User: How does this starting nanobody sit on its target, a Streptomyces DNA topoisomerase (ATP-hydrolyzing)?

Target sequence: MSLTDKRPERPVRYHHTDGLRAYVAHLNPYPPSLVHSPAIAFESENEDQTIFAQVAMQWNTWPPGELRSFANSTRTHEGGAHEQGFRTALTDLVNDYARRQRHLSADDEDITAEAAHEGLTAVVSVKLARPVFEGSTRTRLSNPEADAYVQKVVRQHLTDWLDHHPHDAAAIIRHILNSSTGRGME

Starting nanobody: QVQLVESGGGLVQTGGSLRLSCAASGRSFSKFNMGWFRQAPGKEREFVSSIGWGARFTFYANSVKGRFTISRDNAKNTVYLQMNSLKAEDTAVYYCAASPEVGPFMDEPHAYDYWGQGTQVTVSS

A model of the two together, with the target as the first chain:
Amino acid sequence: MSLTDKRPERPVRYHHTDGLRAYVAHLNPYPPSLVHSPAIAFESENEDQTIFAQVAMQWNTWPPGELRSFANSTRTHEGGAHEQGFRTALTDLVNDYARRQRHLSADDEDITAEAAHEGLTAVVSVKLARPVFEGSTRTRLSNPEADAYVQKVVRQHLTDWLDHHPHDAAAIIRHILNSSTGRGME
Amino acid sequence: QVQLVESGGGLVQTGGSLRLSCAASGRSFSKFNMGWFRQAPGKEREFVSSIGWGARFTFYANSVKGRFTISRDNAKNTVYLQMNSLKAEDTAVYYCAASPEVGPFMDEPHAYDYWGQGTQVTVSS
């Protein structure tokens, strides 16, 4: 039974990528507005087994999206390193993909972080042995390794996903490029 | 505050069935993620099943898949666990749990804020 495999420094955990997808669907219960389906989800653990990251995300045209984050299964209401890592990697990847696929020309400006996150419902979860919290309510994760590892996981898995789902990826990029304050005249 | 009261436990023979109920009191029951956990003597509390807001998403531990069914009736503020094909290994105290927000970690005990007192299920051969 893997639940009691005698690793004293690490409790057995259940891998629930389906749970993250279900949670994103709960946060975004308006199917006609979805840019793609199903939600993107992936997870990875580092080689030393000191940090485990899970990510799920889905773009929609309405309503405005939100990013929620967790550390050791507890909501990090003030965000922190794992959220920052996600935001950085996502913005870089969206720009890289849009240029590789010629959705942006040399004369176009980079996609901003704000545009990349427009209509994005996302969940970022890390599990780590020694979480450090700060902020006014002690709900902001400060571990710098969470920033670095979330970036690594997002860059690897989201790049692979976009490359293997060209129709959905194109829909996502078009949505992002059409986004602006006021979302056109709509 | 939410109070949870389990019922329906008892003694049953191997291969038999039981239906556990968990009555919840308090506002916003329909917004709670609900779960069932169990604890046998000398063991840690383990996940059995959970059901998300609106009953759309259900999850089961591998050891109970195909035998147990979780459901909820938001009009009655009640969660059910139908347990079929019971085995000796299912003997435990069964606990109902609730989280005031729907979250992605419905299989983890510390994700739940409210717990019932438990109901004993004993499966004899």

Reply: Every structure and effect described here is computed, with no binding measurements behind it. Numbering runs sequentially along each chain, without an antibody scheme.

The binder's CDR2 residues Trp53, Phe57 and Phe59 rest on a target helix spanning Asp18 to His26. In CDR3, Val102 and Pro104 cover the target's Tyr23, while Pro104 and Phe105 meet its Phe70. The binder's Asp107 hydrogen-bonds to target His16, and its Glu108 forms a salt bridge with target Lys127.

User: What happens with phenylalanine 59 to methionine, glycine 103 to aspartate and phenylalanine 105 to threonine?

Reply: Predicted affinity falls, and no reliable pose emerges. Phe59 lies against the target's Asp18, Gly19 and Ala22, and Phe105 against its Phe70, Ser73 and Ser125. Losing both rings may be costly, though the new charge could also contribute. The starting design remains the reference for comparison.

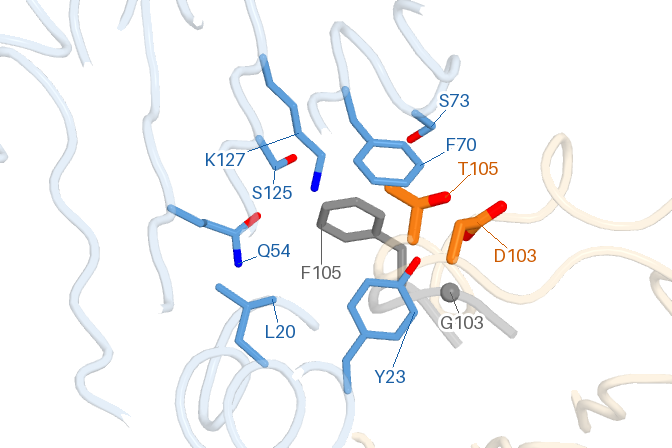
Phenylalanine 105 to threonine and glycine 103 to aspartate near target Tyr23 and Phe70, with old side chains gray, new ones orange and target residues blue. Each close-up shows one of several predicted models, with close polar atoms joined by dashes; the text counts only contacts that most of the models share.

User: And glycine 54 to serine?

Reply: Predicted affinity holds about level, so the reference stays. Neither residue at this CDR2 position touches the target consistently, although the binder's Phe57 now reaches target His26.

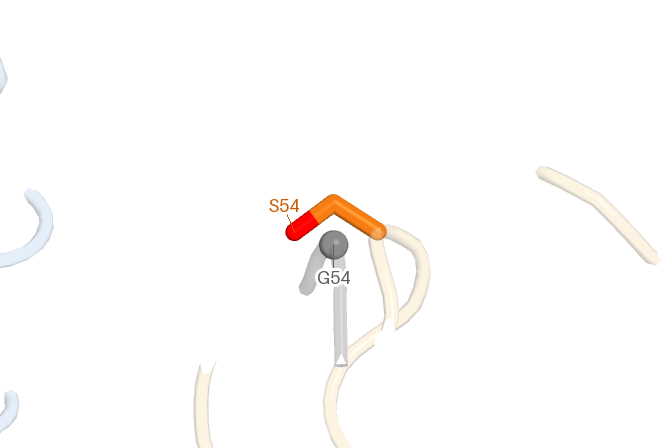
Glycine 54 to serine, with no target residue close enough to draw.

User: What about valine 102 to alanine, glycine 103 to serine and proline 104 to isoleucine?

Reply: This variant falls in predicted affinity and has no dependable pose. Alanine offers less surface than valine to the target's Tyr23 and His26, and replacing proline may loosen the loop over its Leu20, Tyr23 and Phe70.

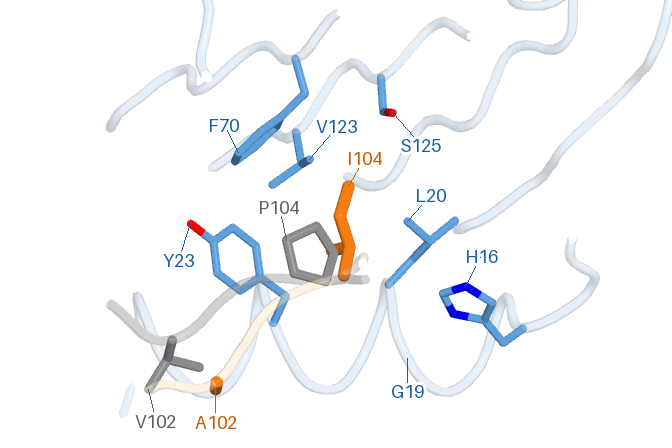
Proline 104 to isoleucine and valine 102 to alanine near target Leu20, Tyr23 and Phe70.

User: Suppose we combine phenylalanine 57 to tyrosine, glycine 103 to serine and methionine 106 to tyrosine?

Reply: Predicted affinity rises, making this the reference. In a shifted pose, Tyr57 keeps the contact with target Ala22 and adds His26. Tyr106 settles against target Gly19, where methionine had no lasting contact, while Ser103, like the glycine, only grazes target Tyr23. The added aromatic packing may help, but no mutation is isolated.

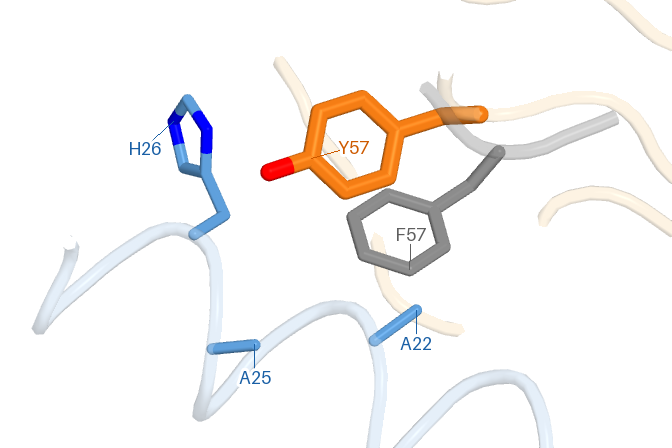
Phenylalanine 57 to tyrosine beside target Ala22, Ala25 and His26.

User: How about proline 104 to serine, aspartate 107 to alanine and tyrosine 112 to serine?

Reply: Predicted affinity falls steeply, leaving the pose uncertain. Serine lacks proline's nonpolar ring, and alanine cannot reproduce Asp107's hydrogen bond to target His16. Tyr112 has no regular target contact, so its share is unclear.

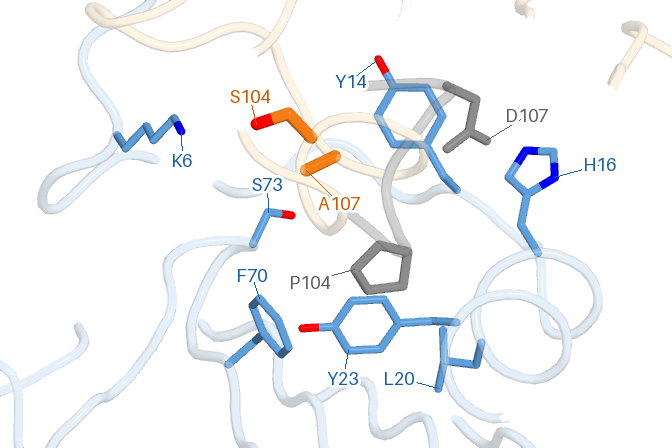
Proline 104 to serine and aspartate 107 to alanine, overlaid on the reference pose near target His16, Tyr23 and Phe70.

User: Tyrosine 57 to arginine, phenylalanine 105 to tyrosine and aspartate 113 to asparagine?

Reply: There is a large fall in predicted affinity, with no trustworthy pose. Arginine replaces a ring lying on the target's Ala22 and His26, and Tyr105 adds a hydroxyl that may fit poorly near its Phe70. Asp113 makes no stable target contact.

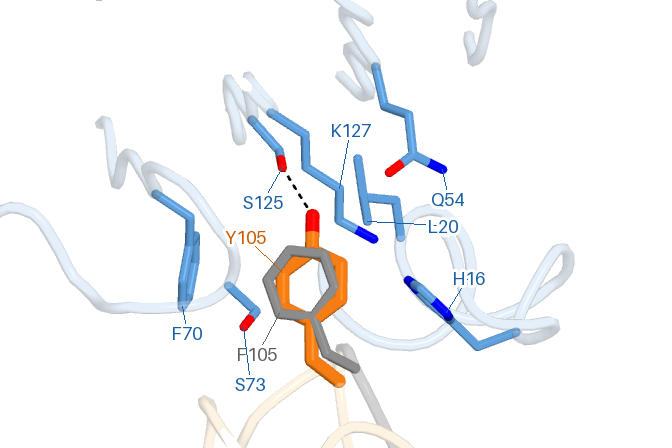
Phenylalanine 105 to tyrosine near target Phe70, Ser73 and Ser125.

User: What does tyrosine 112 to isoleucine do alone?

Reply: Predicted affinity falls sharply, and the pose becomes unreliable. Contacts don't explain this, since Tyr112 has no steady hold on the target. Its ring may support the shape of CDR3.

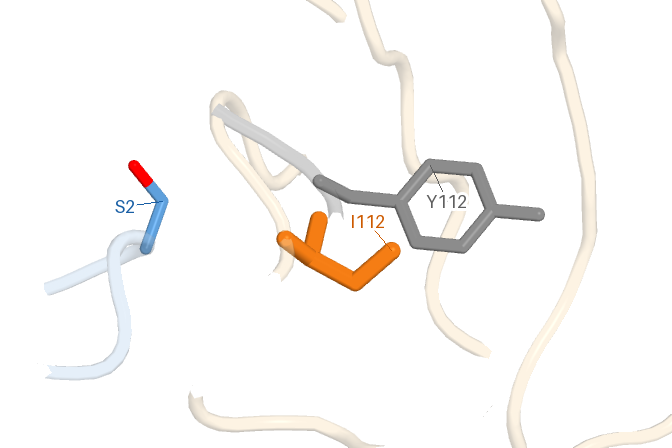
Tyrosine 112 to isoleucine, overlaid on the reference pose with target Ser2.

User: And serine 103 to asparagine, proline 104 to leucine and glutamate 108 to methionine?

Reply: Together they bring a steep fall in predicted affinity and no clear pose. Leucine is nonpolar but lacks proline's backbone constraint. Methionine cannot replace Glu108's hydrogen bond to target Ser73 or its salt bridge to Lys127.

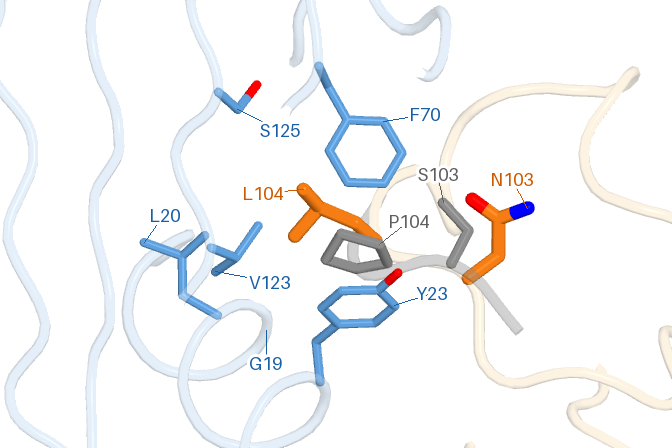
Proline 104 to leucine and serine 103 to asparagine near target Leu20, Tyr23 and Phe70.

User: What about just phenylalanine 105 to isoleucine?

Reply: Predicted affinity falls a long way, without a convincing pose. Both side chains are hydrophobic, so the target's Phe70, Ser73 and Ser125 patch seems to need the size and flatness of a phenyl ring.

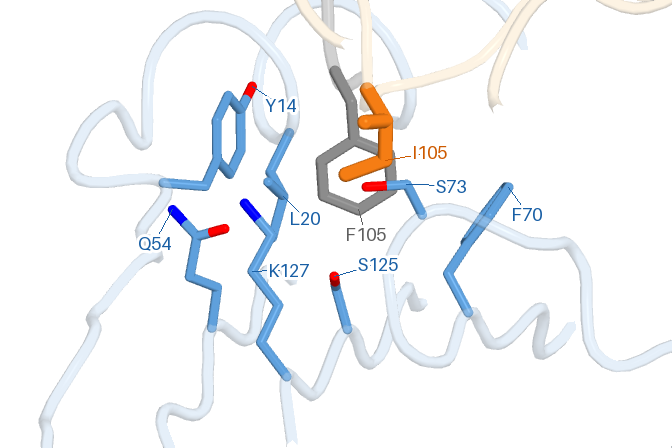
Phenylalanine 105 to isoleucine near target Phe70, Ser73 and Ser125.

User: And glutamate 108 to histidine?

Reply: That mutation makes predicted affinity fall heavily, with the pose unresolved. Glutamate touches the target's Tyr14 and bonds with its Ser73 and Lys127. Histidine can hydrogen-bond, but the missing negative charge probably matters.

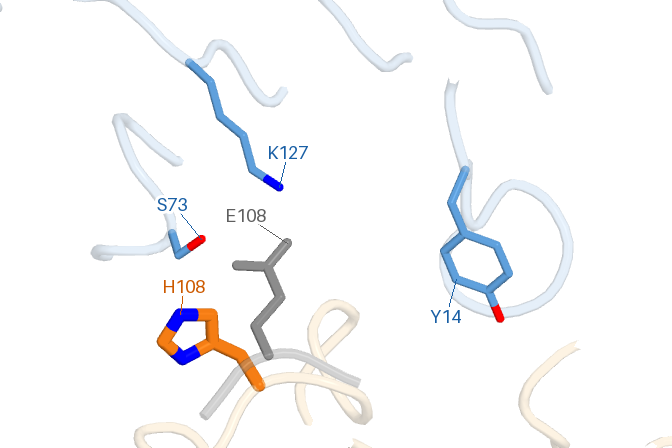
Glutamate 108 to histidine near target Tyr14, Ser73 and Lys127.

User: What comes of glycine 52 to methionine?

Reply: Predicted affinity rises greatly, and this variant becomes the reference. Neither residue contacts the target consistently, so the effect looks indirect, perhaps through reshaping CDR2. As the pose shifts, Trp53 gains the target's Ala22 and Tyr23, and Val102's backbone hydrogen-bonds to Tyr23. Meanwhile, Val102 loses its packing on target His26, as does the binder's His110 on target Ser73.

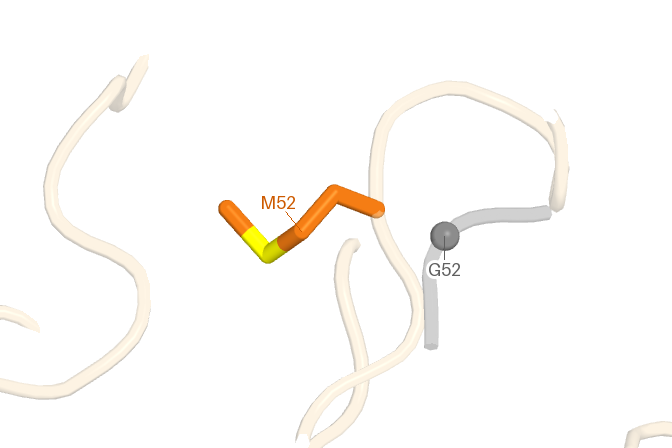
Glycine 52 to methionine, with no target residue near enough to show.

User: Proline 104 to arginine, phenylalanine 105 to tyrosine and glutamate 108 to arginine?

Reply: Predicted affinity falls drastically, and no pose is credible. Arg104 brings charge to a position facing the target's nonpolar Leu20 and Phe70, Tyr105 adds polarity nearby, and Arg108 would likely repel target Lys127.

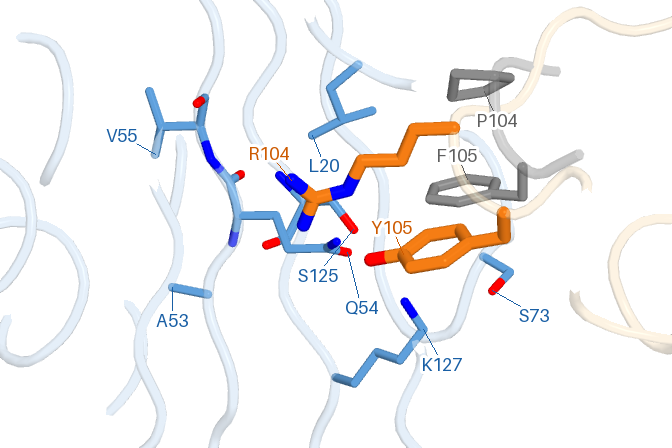
Proline 104 to arginine and phenylalanine 105 to tyrosine, overlaid on the reference pose near target Leu20, Ser73 and Ser125.

User: How about tyrosine 57 to asparagine, tyrosine 106 to glycine and glutamate 108 to lysine?

Reply: The fall in predicted affinity is large. The pose moves, and Asn57 keeps target Ala22 but loses His26. In the reference, Tyr106 lies against the target's His16, Asp18 and Gly19 and hydrogen-bonds to Asp18; glycine does none of this. Lys108 forfeits the salt bridge and only brushes target Ser73, and the binder's Asp107 loses its hydrogen bond to His16.

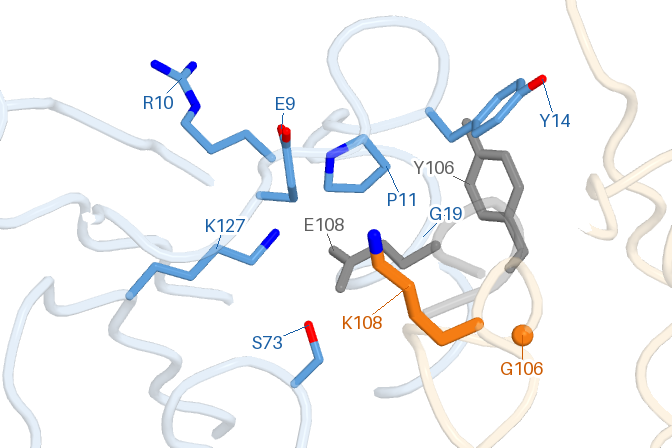
Glutamate 108 to lysine and tyrosine 106 to glycine near target Gly19, Ser73 and Lys127.

User: Tryptophan 53 to phenylalanine, proline 104 to serine and phenylalanine 105 to tyrosine?

Reply: Predicted affinity falls far below the reference, with no settled pose. A smaller ring replaces the one covering the target's Ala22, Tyr23 and His26, but disturbing both binder residues that meet target Phe70 could be enough to explain the loss.

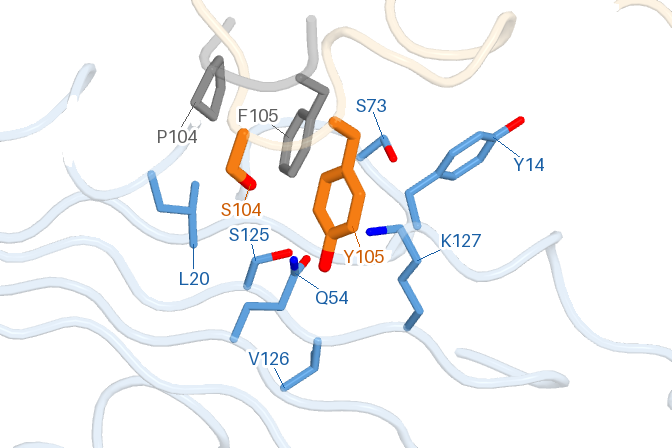
Proline 104 to serine and phenylalanine 105 to tyrosine, overlaid on the reference pose near target Leu20, Ser73 and Ser125.

User: And proline 104 to tyrosine, tyrosine 106 to asparagine and glutamate 108 to isoleucine?

Reply: Predicted affinity falls severely, and the pose is doubtful. Tyrosine may crowd proline's site on the target's Leu20 and Tyr23, asparagine offers less surface to its His16 and Gly19, and isoleucine has no charge for its Lys127.

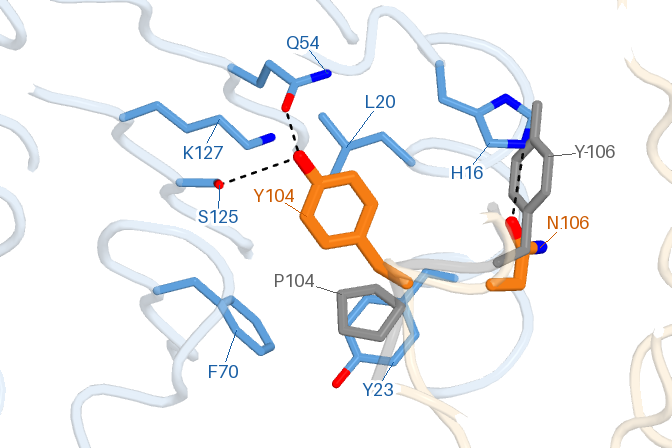
Proline 104 to tyrosine and tyrosine 106 to asparagine near target His16, Leu20 and Tyr23.

User: What about tryptophan 53 to glycine, tyrosine 57 to phenylalanine and histidine 110 to glycine?

Reply: Predicted affinity rises, giving a new reference. The pose shifts, and Met52 takes over the target's Ala22, Tyr23 and His26, plausibly using room vacated by tryptophan, while Gly53 just skims His26. Phe57 keeps target Ala22 and His26 and adds Ala25. The hydrogen bonds from the binder's His110 to Ser73 and Val102 to Tyr23 disappear. Better helix packing may outweigh them, though the mutations cannot be credited separately.

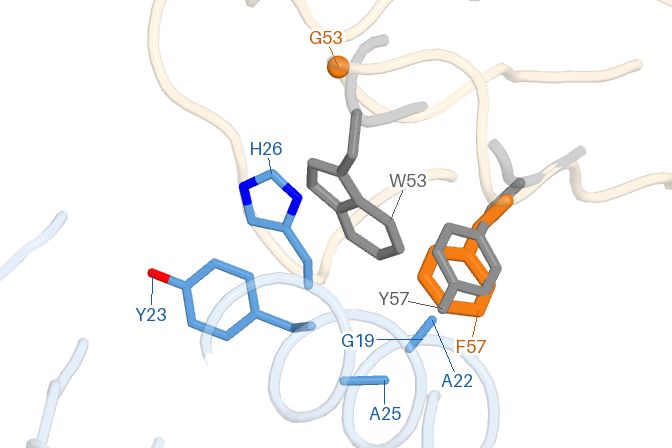
Tyrosine 57 to phenylalanine and tryptophan 53 to glycine beside target Ala22, Tyr23, Ala25 and His26.

User: Glycine 54 to serine, phenylalanine 57 to tyrosine and serine 99 to glycine?

Reply: Here predicted affinity falls. Positions 54 and 99 stay clear of the target, while Tyr57 keeps only target Ala22. The binder also loses Arg56's hydrogen bond to the Ala25 backbone, Met52's packing on His26 and Asp107's packing on His16.

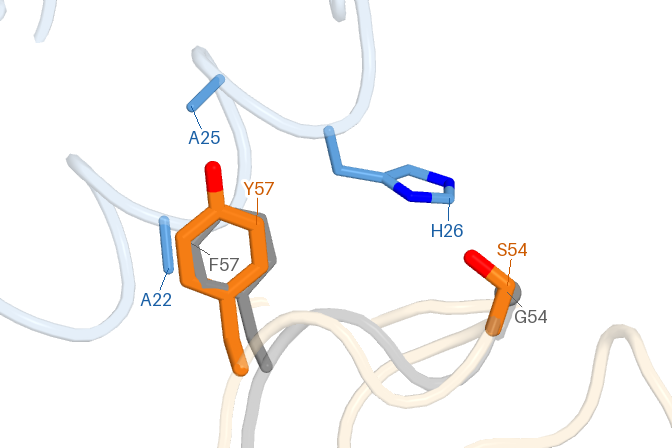
Phenylalanine 57 to tyrosine and glycine 54 to serine near target Ala22, Ala25 and His26.

User: And phenylalanine 57 to tyrosine, serine 99 to glycine and alanine 111 to isoleucine?

Reply: Predicted affinity is essentially unchanged, so the reference stands. The same contacts are lost, except that Met52 retains target His26, and Ile111 lightly touches target Ser73, which alanine did not. Tyr57 alone therefore seems unlikely to explain the previous fall.

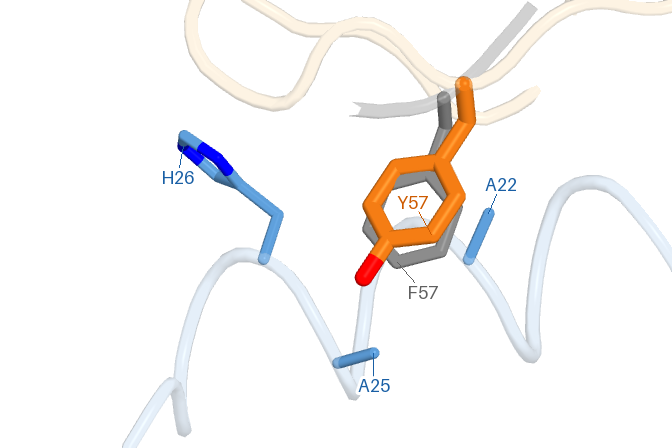
Phenylalanine 57 to tyrosine near target Ala22, Ala25 and His26.

User: Which design is best overall?

Reply: The current reference, with predicted affinity far above the start and a confidently modelled interface. It carries Met52, Gly53, Ser103, Tyr106 and Gly110, with Phe57 restored.

Final nanobody: QVQLVESGGGLVQTGGSLRLSCAASGRSFSKFNMGWFRQAPGKEREFVSSIMGGARFTFYANSVKGRFTISRDNAKNTVYLQMNSLKAEDTAVYYCAASPEVSPFYDEPGAYDYWGQGTQVTVSS

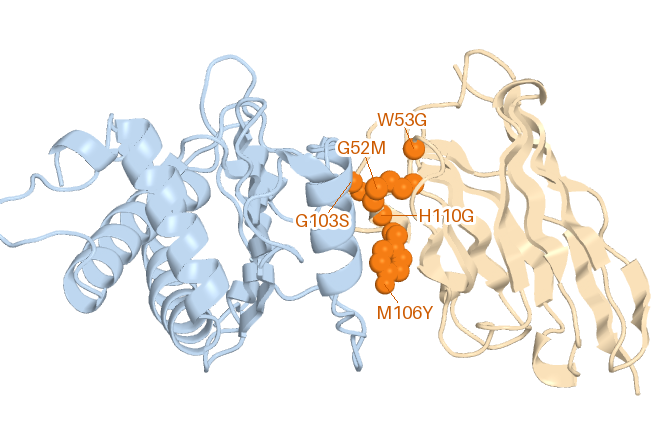
The final complex, with the target pale blue, the binder pale orange and side chains differing from the start as orange spheres.

User: What does this target want from a binder?

Reply: The predictions favor nonpolar coverage of the target helix by the binder's Met52, Phe59, Val102 and an aromatic residue at 57, with Met52 making direct contact when small Gly53 sits beside it. Around target Phe70, they favor rigid Pro104 and the flat ring of Phe105. The polar anchors are the binder's Tyr106 to Asp18, Asp107 to His16, and negatively charged Glu108 to Ser73 and Lys127.

They argue against replacing Phe105, Glu108 or the apparently supporting Tyr112, each of which suffers from a single mutation. Pro104 also looks best left alone, although it only ever changes alongside other residues.